Designing a minibinder against Trichinella prefoldin subunit 6

The site on probable prefoldin subunit 6 from Trichinella posed a mixed chemical problem. Its helices set acidic, basic and amide side chains among hydrophobic ones, while the adjoining strands offered methionine, tyrosine and leucine. A binder had to cover the greasy patches while accommodating the polar groups between them.

Target sequence: MGDSSKQLKERLELEILKLQNIQNDIKKQARVRQQVETQYTENHFALEELNLLTDQTVIYKMIGPVLVKHSLAEAKSTITKRLEFIDQEKKRLDDALENTKNEILTQKDKINSLQSKLSGTTAD

Starting binder, 70 residues: MSRRERALIIILADLSFQESRALQDVRIPLKRRGASDDEIARAQSRVSRYYDRLVRRAIRAVEEILRREQ

Here is the predicted structure of the unmutated complex.
Amino acid sequence: MGDSSKQLKERLELEILKLQNIQNDIKKQARVRQQVETQYTENHFALEELNLLTDQTVIYKMIGPVLVKHSLAEAKSTITKRLEFIDQEKKRLDDALENTKNEILTQKDKINSLQSKLSGTTAD
Amino acid sequence: MSRRERALIIILADLSFQESRALQDVRIPLKRRGASDDEIARAQSRVSRYYDRLVRRAIRAVEEILRREQ
């Protein structure tokens, strides 16, 4: 093995490590995306329950460690705005997942190119 | 759905969202500072324990309110 073949092997190992890091990043992004989806489901269910209530129903919210009475109209408005916020977060995370997926594809192509060069350099 | 279940669904959705925001509020500046994943996880664990206490308090408070109103 010449020094050029050793340099290619060392570069290949570095690019494989980079791929492993990007694959770990997408796993973390997917976990966060699932947490945001769960948030949406919980708040959508809460809004559905609020829509079944009459204006005479007393509801509560937690401010710090204390429950206080809360107006139905304010609660519906808060949850509706919250669902809009969560939708924006879902879109941001979906975009991030797509970008990381593209990074994985690019990194795999780079690794394949180095593997081809290493095979040619070793003459078999 | 019972009065207890309805009150808790609404309150717990509020607390879950507040917790999600608080976890991000802790994570973002630590990430920008270059904190390790372990350091971020430890900071977020403190937030999660606080919200676990609030959930337990919410359950007790709803049960007390409903007991007094019967």
């Amino acid at each position: 093995m010449g020094d050029s073949s050793k340099q290619l092997k060392e570069r290949l190992e570095l690019e494989i490590l980079k791929l492993q890091n990007i694959q770990n990043d997408i796993k973390k992004q997917a976990r966060v995306r699932q947490q945001v989806e769960t948030q949406y489901t919980e708040n959508h269910f809460a809004l559905e329950e609020l829509n079944l209530l009459t204006d005479q129903t007393v509801i509560y919210k937690m401010i710090g460690p204390v429950l206080v009475k809360h107006s139905l109209a304010e609660a519906k408005s808060t949850i509706t705005k919250r669902l809009e916020f969560i939708d924006q977060e879902k879109k941001r995370l979906d975009d991030a997942l797509e970008n990381t997926k593209n990074e994985i594809l690019t990194q795999k192509d780079k690794i394949n190119s180095l593997q081809s060069k290493l095979s040619g350099t070793t003459a078999d | 759905m019972s009065r207890r279940e309805r009150a808790l669904i609404i309150i717990l959705a509020d607390l879950s969202f507040q917790e999600s925001r608080a976890l991000q509020d802790v994570r973002i500046p630590l990430k920008r500072r270059g904190a390790s994943d372990d350091e971020i996880a430890r900071a977020q664990s403190r937030v999660s324990r606080y919200y676990d206490r609030l959930v337990r308090r919410a359950i007790r408070a709803v049960e007390e309110i409903l007991r007094r109103e019967q």

All structures and outcomes here were predicted by a model, and none was tested experimentally. In each round, a script mutated the best design so far, called the reference.

Round 1 tried A13D/D37H. Ala13, on the binder's first helix, had rested against the target's Asn43, and Asp37, on its second, had formed a salt bridge with the target's Lys28. Predicted affinity fell sharply, and the pair was dropped. The model could not place the binder with confidence, leaving no contacts to interpret. Burying a charge at position 13 or losing the salt bridge could each have been costly.

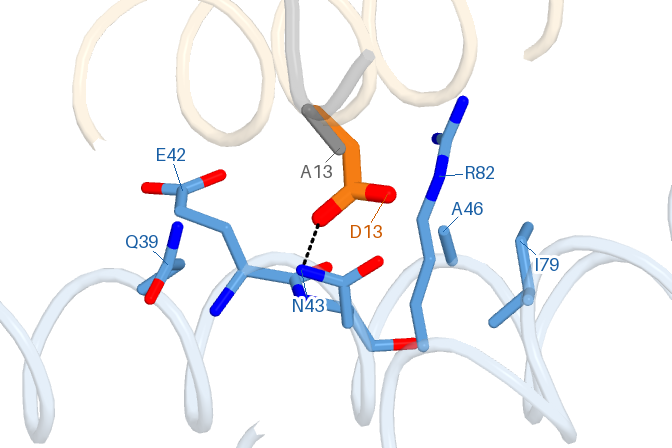
A13D near target Glu42, Asn43 and Arg82, with the old side chain gray, the new one orange and target residues blue. In every panel, a dashed line is a polar contact in that particular model; the text counts only contacts that most of the models share.

Round 2 introduced S16R. The binder's Ser16 had hydrogen-bonded to the target's Gln39 and Glu42. The modelled interface improved, and this design became the reference. Arg16 kept a backbone hydrogen bond to Gln39, lay against Glu42 and formed a salt bridge with it. The gain probably came from combining packing with a favorable polar contact at that glutamate.

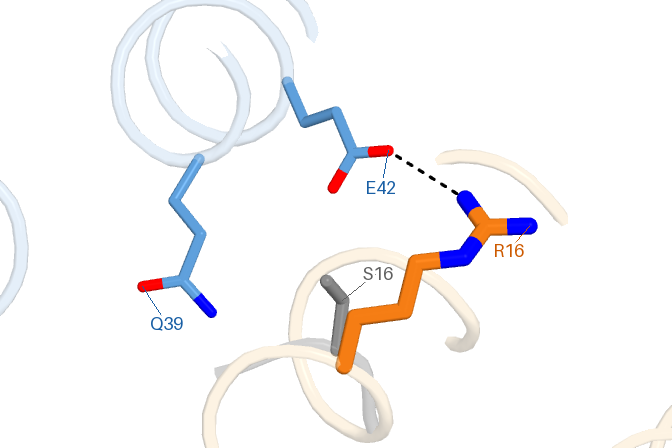
S16R beside target Gln39 and Glu42.

Round 3 made R57Y/A61V in the second helix. Arg57 had touched the target's Met62 and Pro65 and hydrogen-bonded to the proline's backbone, while Ala61 had touched the target's Leu67. By the model, the variant was far less likely to bind, and it was discarded. Tyr57 retained only Met62, and Val61 still met Leu67, although the binder's Ile11 no longer did. Losing the hold on Pro65 may have mattered, but neither mutation was tested alone.

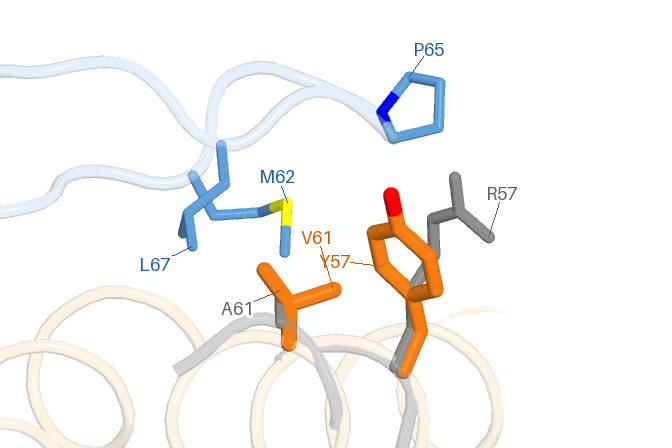
R57Y/A61V with target Met62, Pro65 and Leu67.

Round 4 tested A35R, at a binder loop residue with no lasting target contact. Predicted affinity was about the same, so the reference stood. Arginine found no steady partner either, as might be expected away from the interface.

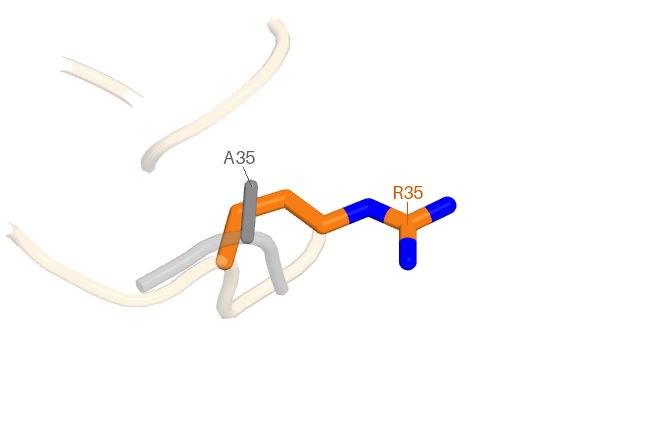
A35R, with no target residue near enough to draw.

Round 5 combined A13Q/R21I. In the reference, Ala13 lay against the target's Glu42 and Arg21 against its Phe85. The modelled interface deteriorated badly, and neither mutation was kept. Gln13 reached the target's Ala46 and Arg82, but Ile21 made no steady contact, and the binder's Arg16 lost its backbone bond to target Gln39. A larger residue at 13 may have shifted the helix, though the lost Phe85 contact could also have contributed.

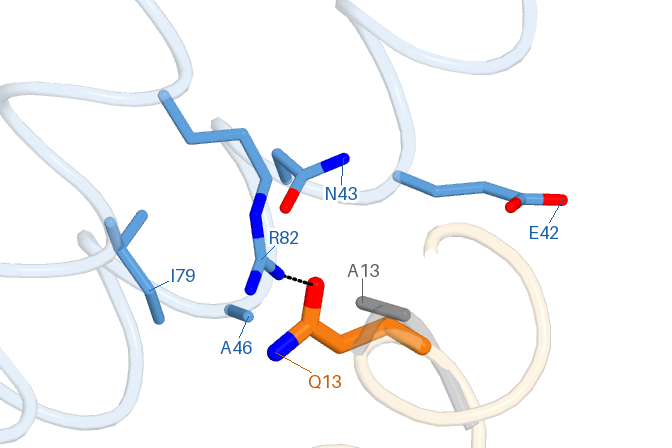
A13Q among target Glu42, Asn43, Ala46 and Arg82.

Round 6 tried Q18E, where the binder's glutamine had only grazed the target's Met62. The model rated binding about equally likely, and Gln18 stayed. Glutamate also just brushed Met62, suggesting that this position was too peripheral for the added charge to matter.

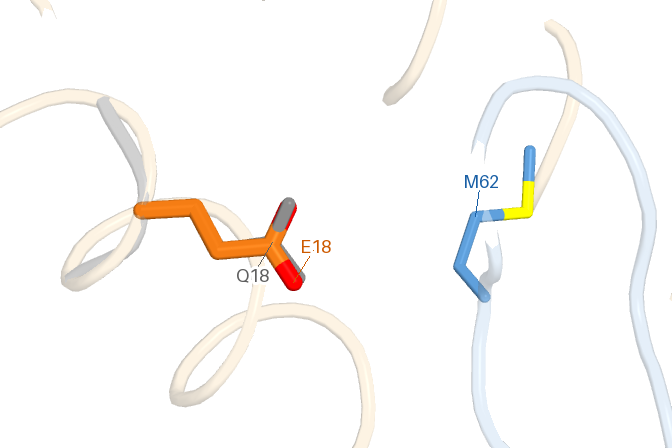
Q18E beside target Met62.

Round 7 paired S20R/I65V. Ser20 had scarcely reached the target's Gln39, and Ile65 had leaned on its Tyr60 and Leu67. Predicted affinity rose, and both mutations joined S16R in the reference. Arg20 lay along Gln39, hydrogen-bonded to it and formed a salt bridge with the target's Glu89, while Val65 kept only Tyr60. Arginine's longer reach is a plausible explanation, but its contribution was not separated from valine's.

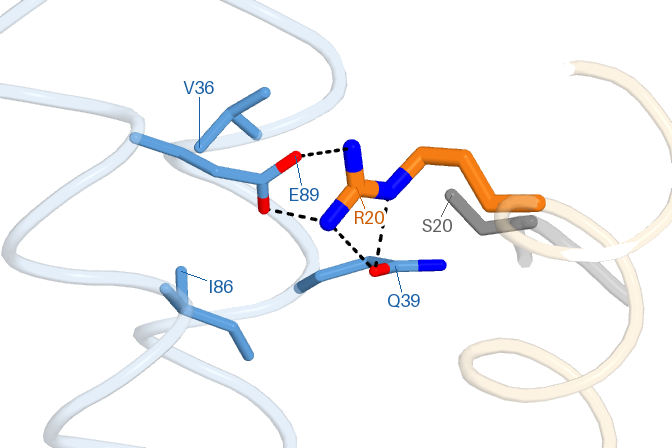
S20R with target Val36, Gln39, Ile86 and Glu89.

Round 8 made M1L at the binder's N terminus, where methionine had contacted the target's Phe45 and Glu49. The modelled interface was essentially unchanged, and Met1 remained. Leucine met the same two residues, so one hydrophobic side chain apparently served as well as the other.

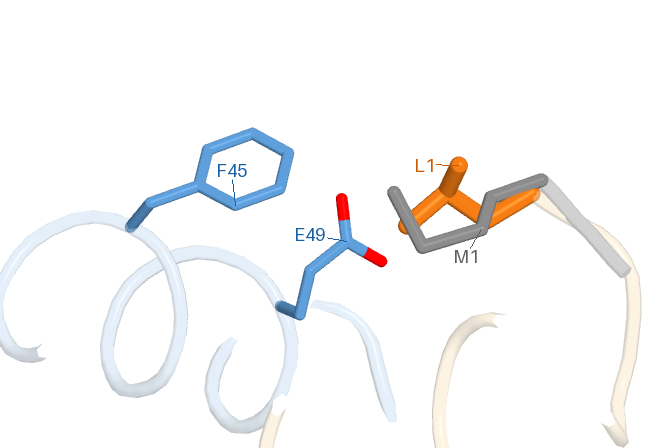
M1L against target Phe45 and Glu49.

Round 9 introduced D14K. The binder's Asp14 had sat against the target's Arg82 in a salt bridge. Predicted affinity fell steeply, and the mutation was rejected. Lys14 still touched Arg82, but the salt bridge was gone, as were contacts that other binder residues had made with the target's Tyr60 and Pro65. Repulsion between the two positive charges probably disturbed the wider fit.

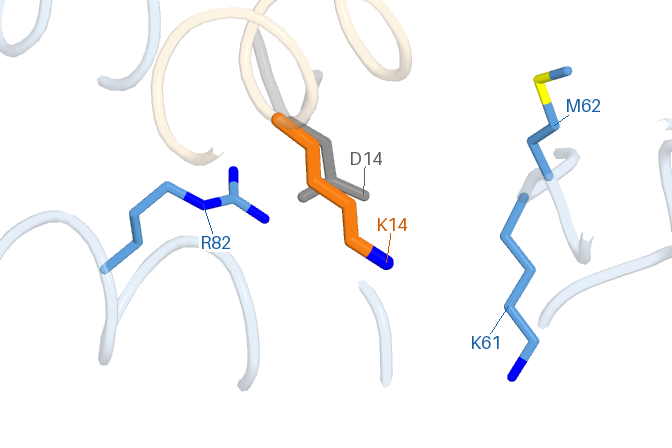
D14K near target Lys61, Met62 and Arg82.

Round 10 tested F17Q/A61W. Phe17 had nestled among the target's Arg82, Phe85 and Ile86, and Ala61 against its Leu67. The model judged this design much less likely to bind, and it was set aside. No reliable placement emerged. Removing an aromatic ring from a largely hydrophobic patch could explain this, as could crowding by tryptophan.

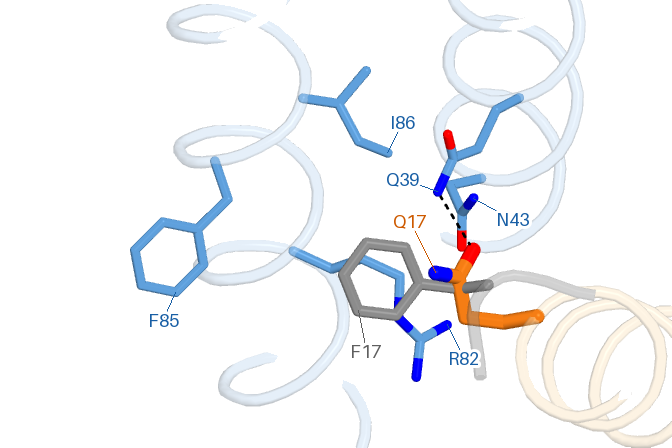
F17Q with target Arg82, Phe85 and Ile86.

Round 11 tried F17I/R21Y. Phe17 had the same three partners, while Arg21 had touched the target's Phe85 and paired with its Glu89. There was a large fall in predicted affinity, so the reference held. Again the binder's position was too uncertain to read contacts from. Isoleucine may be a poor substitute for a broad, flat ring, although Tyr21 could share the blame.

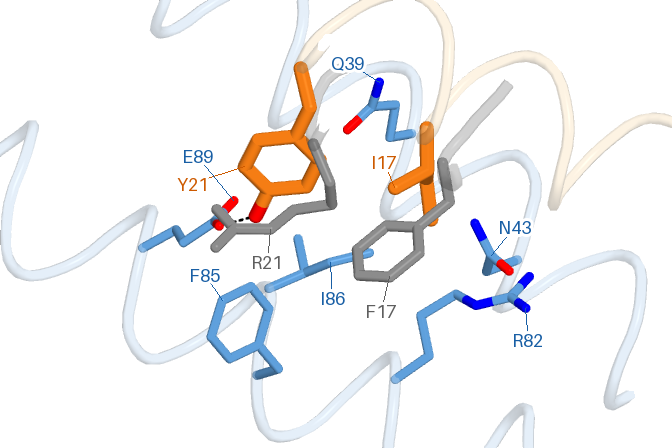
F17I/R21Y near target Arg82, Phe85, Ile86 and Glu89.

Round 12 made R21Q alone, replacing that same partner of the target's Phe85 and Glu89. Predicted affinity barely moved, and Arg21 was retained. Gln21 preserved the Phe85 contact without the salt bridge. That bridge therefore seemed dispensable, perhaps because the binder's Arg20 also paired with Glu89.

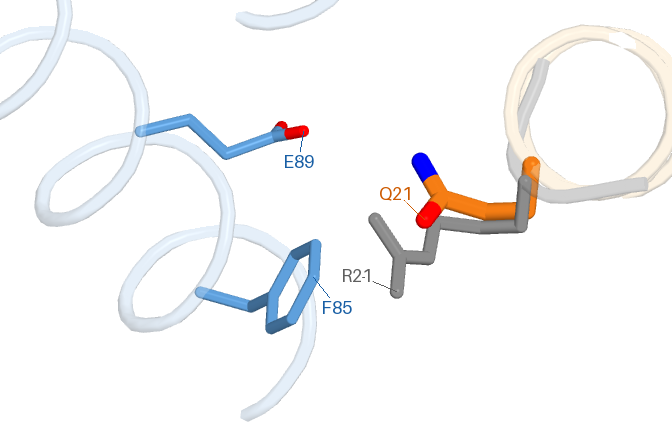
R21Q beside target Phe85 and Glu89.

Round 13 introduced R16H. Arg16 had made a backbone bond to the target's Gln39 and lain against its Glu42 in a salt bridge. The modelled interface held level, leaving the reference in place. His16 kept the backbone bond and the packing, and it hydrogen-bonded to Glu42. A full positive charge did not appear essential here.

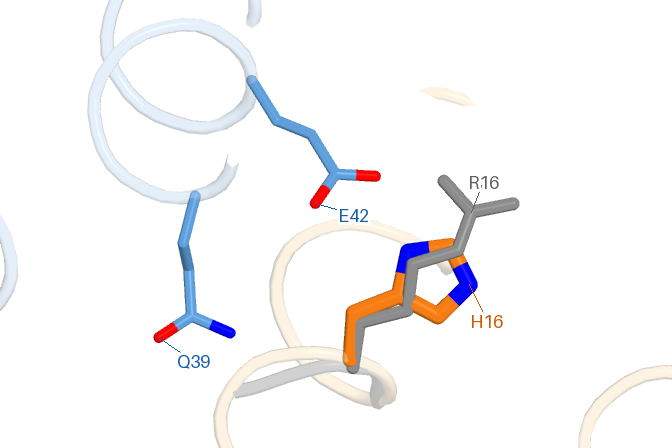
R16H with target Gln39 and Glu42.

Round 14 tested L15S, where the binder's leucine had rested on the target's Met62. By the model, binding became less likely, and Leu15 stayed. Serine made no lasting contact, and the binder's Ile11 came away from the target's Tyr60 and Met62. A small polar group probably could not sustain the hydrophobic cluster over the strands.

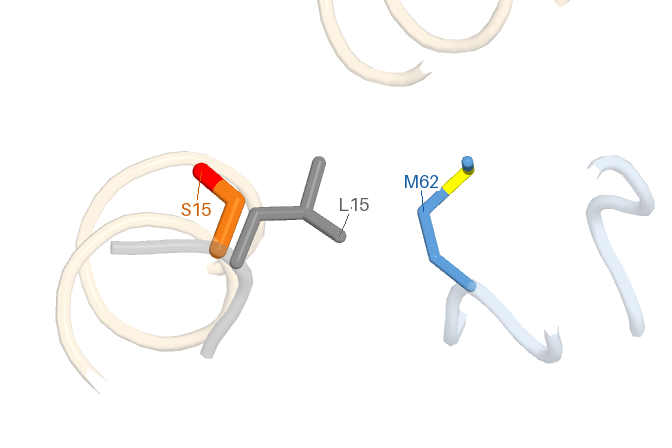
L15S beside target Met62.

Round 15 tried A61Q, at the alanine touching the target's Leu67. Predicted affinity stayed roughly where it was, and the mutation was not adopted. Gln61 kept that contact and added hydrogen bonds to the target's backbone at Pro65 and Leu67. Such bonds may only have repaid the cost of stripping water from the polar groups.

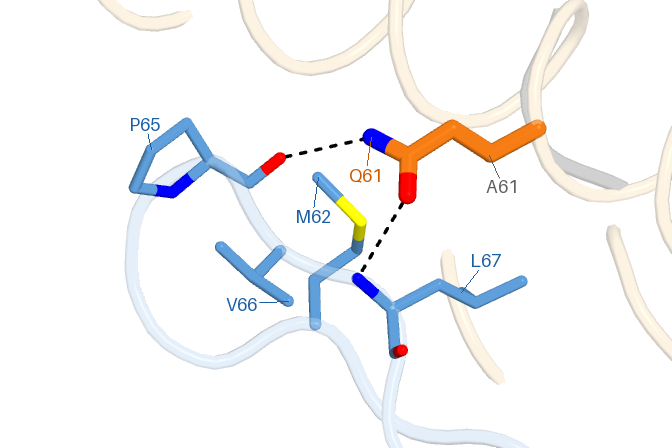
A61Q near target Pro65, Val66 and Leu67.

Round 16 made R16N, again replacing the arginine that engaged the target's Gln39 and Glu42. The design was about as likely to bind, by the model, and Arg16 remained. Like histidine, asparagine kept the backbone bond to Gln39 and both touched and hydrogen-bonded to Glu42. This supported the idea that packing plus a polar contact was enough.

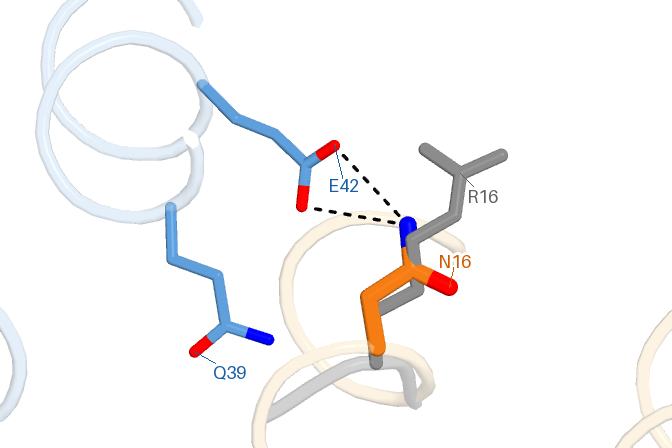
R16N with target Gln39 and Glu42.

Round 17 introduced R6L. The binder's Arg6 had formed a salt bridge with the target's Glu49 and leaned on its Leu53. Little changed in predicted affinity, and the reference was kept. Leu6 retained only Leu53, suggesting that the salt bridge added little, as is common for ion pairs exposed to water.

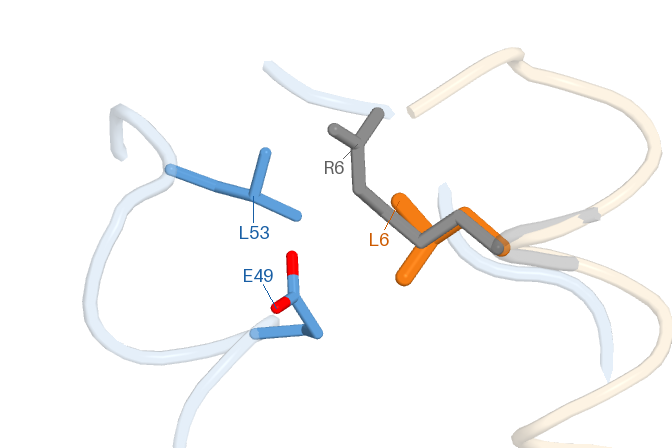
R6L beside target Glu49 and Leu53.

Round 18 tested R16D, at the arginine bonded to the target's Gln39 and paired with its Glu42. The modelled interface deteriorated severely, and the variant was discarded. Asp16 still hydrogen-bonded to Gln39, but it lost the packing against Glu42 and put a negative charge beside it. Since the similarly sized asparagine was tolerated, repulsion was the likely cause.

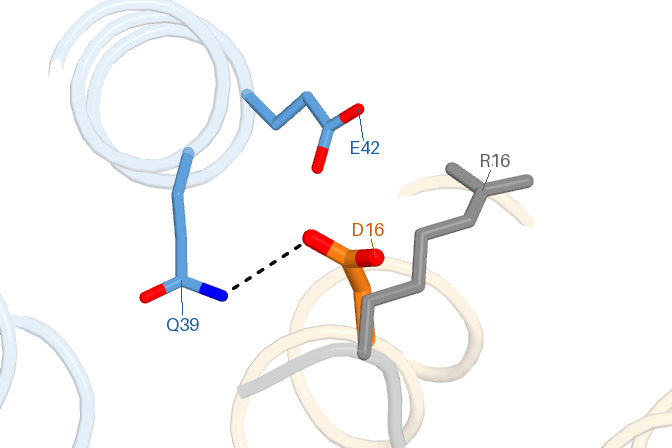
R16D with target Gln39 and Glu42.

Round 19 combined D14T/A61Q. Asp14 had formed a salt bridge with the target's Arg82, and Ala61 had touched its Leu67. Predicted affinity held about steady, and neither mutation was carried forward. Thr14 touched and hydrogen-bonded to Arg82, while Gln61 repeated its bonds to the target's backbone. Because A61Q alone had made little difference, a neutral hydrogen-bonding residue seemed able to stand in for Asp14.

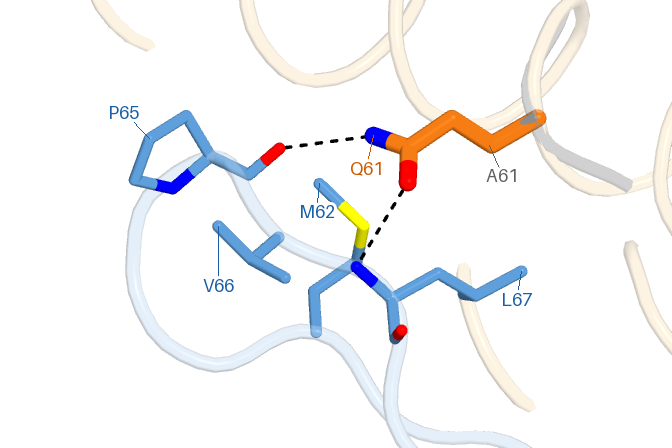
A61Q with target Met62, Pro65, Val66 and Leu67.

The best design was the reference from round 7, carrying S16R/S20R/I65V. Its predicted affinity was far above that of the start, and its interface was modelled with confidence.

Final sequence: MSRRERALIIILADLRFQERRALQDVRIPLKRRGASDDEIARAQSRVSRYYDRLVRRAIRAVEEVLRREQ

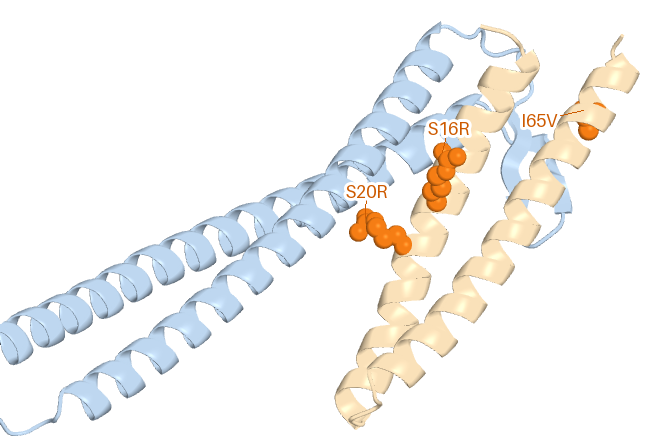
The final complex, with the target pale blue, the binder pale orange and the side chains changed from the start as orange spheres.

The predictions favored a binder whose first helix matched the target's polar groups while covering its hydrophobic patches. Binder position 16 suited a side chain that both packed against target Glu42 and bonded to it, as arginine, histidine and asparagine did. Position 14 suited a partner for target Arg82, either aspartate or, alongside Gln61, threonine. Position 15 preferred leucine to serine over target Met62. The binder's Arg20, reaching target Gln39 and Glu89, also belonged to the favored pattern, as did a small Ala13, an aromatic Phe17 against target Phe85 and Ile86, and Arg57 on target Pro65, though the evidence for these came only from paired mutations. Binder positions 1, 6, 18 and 35 tolerated the changes tried, and 21 and 61 accepted glutamine. Above all, the predictions favored keeping the hydrophobic cover intact and avoiding like charges, whether an acid beside the target's Glu42 or a base beside its Arg82.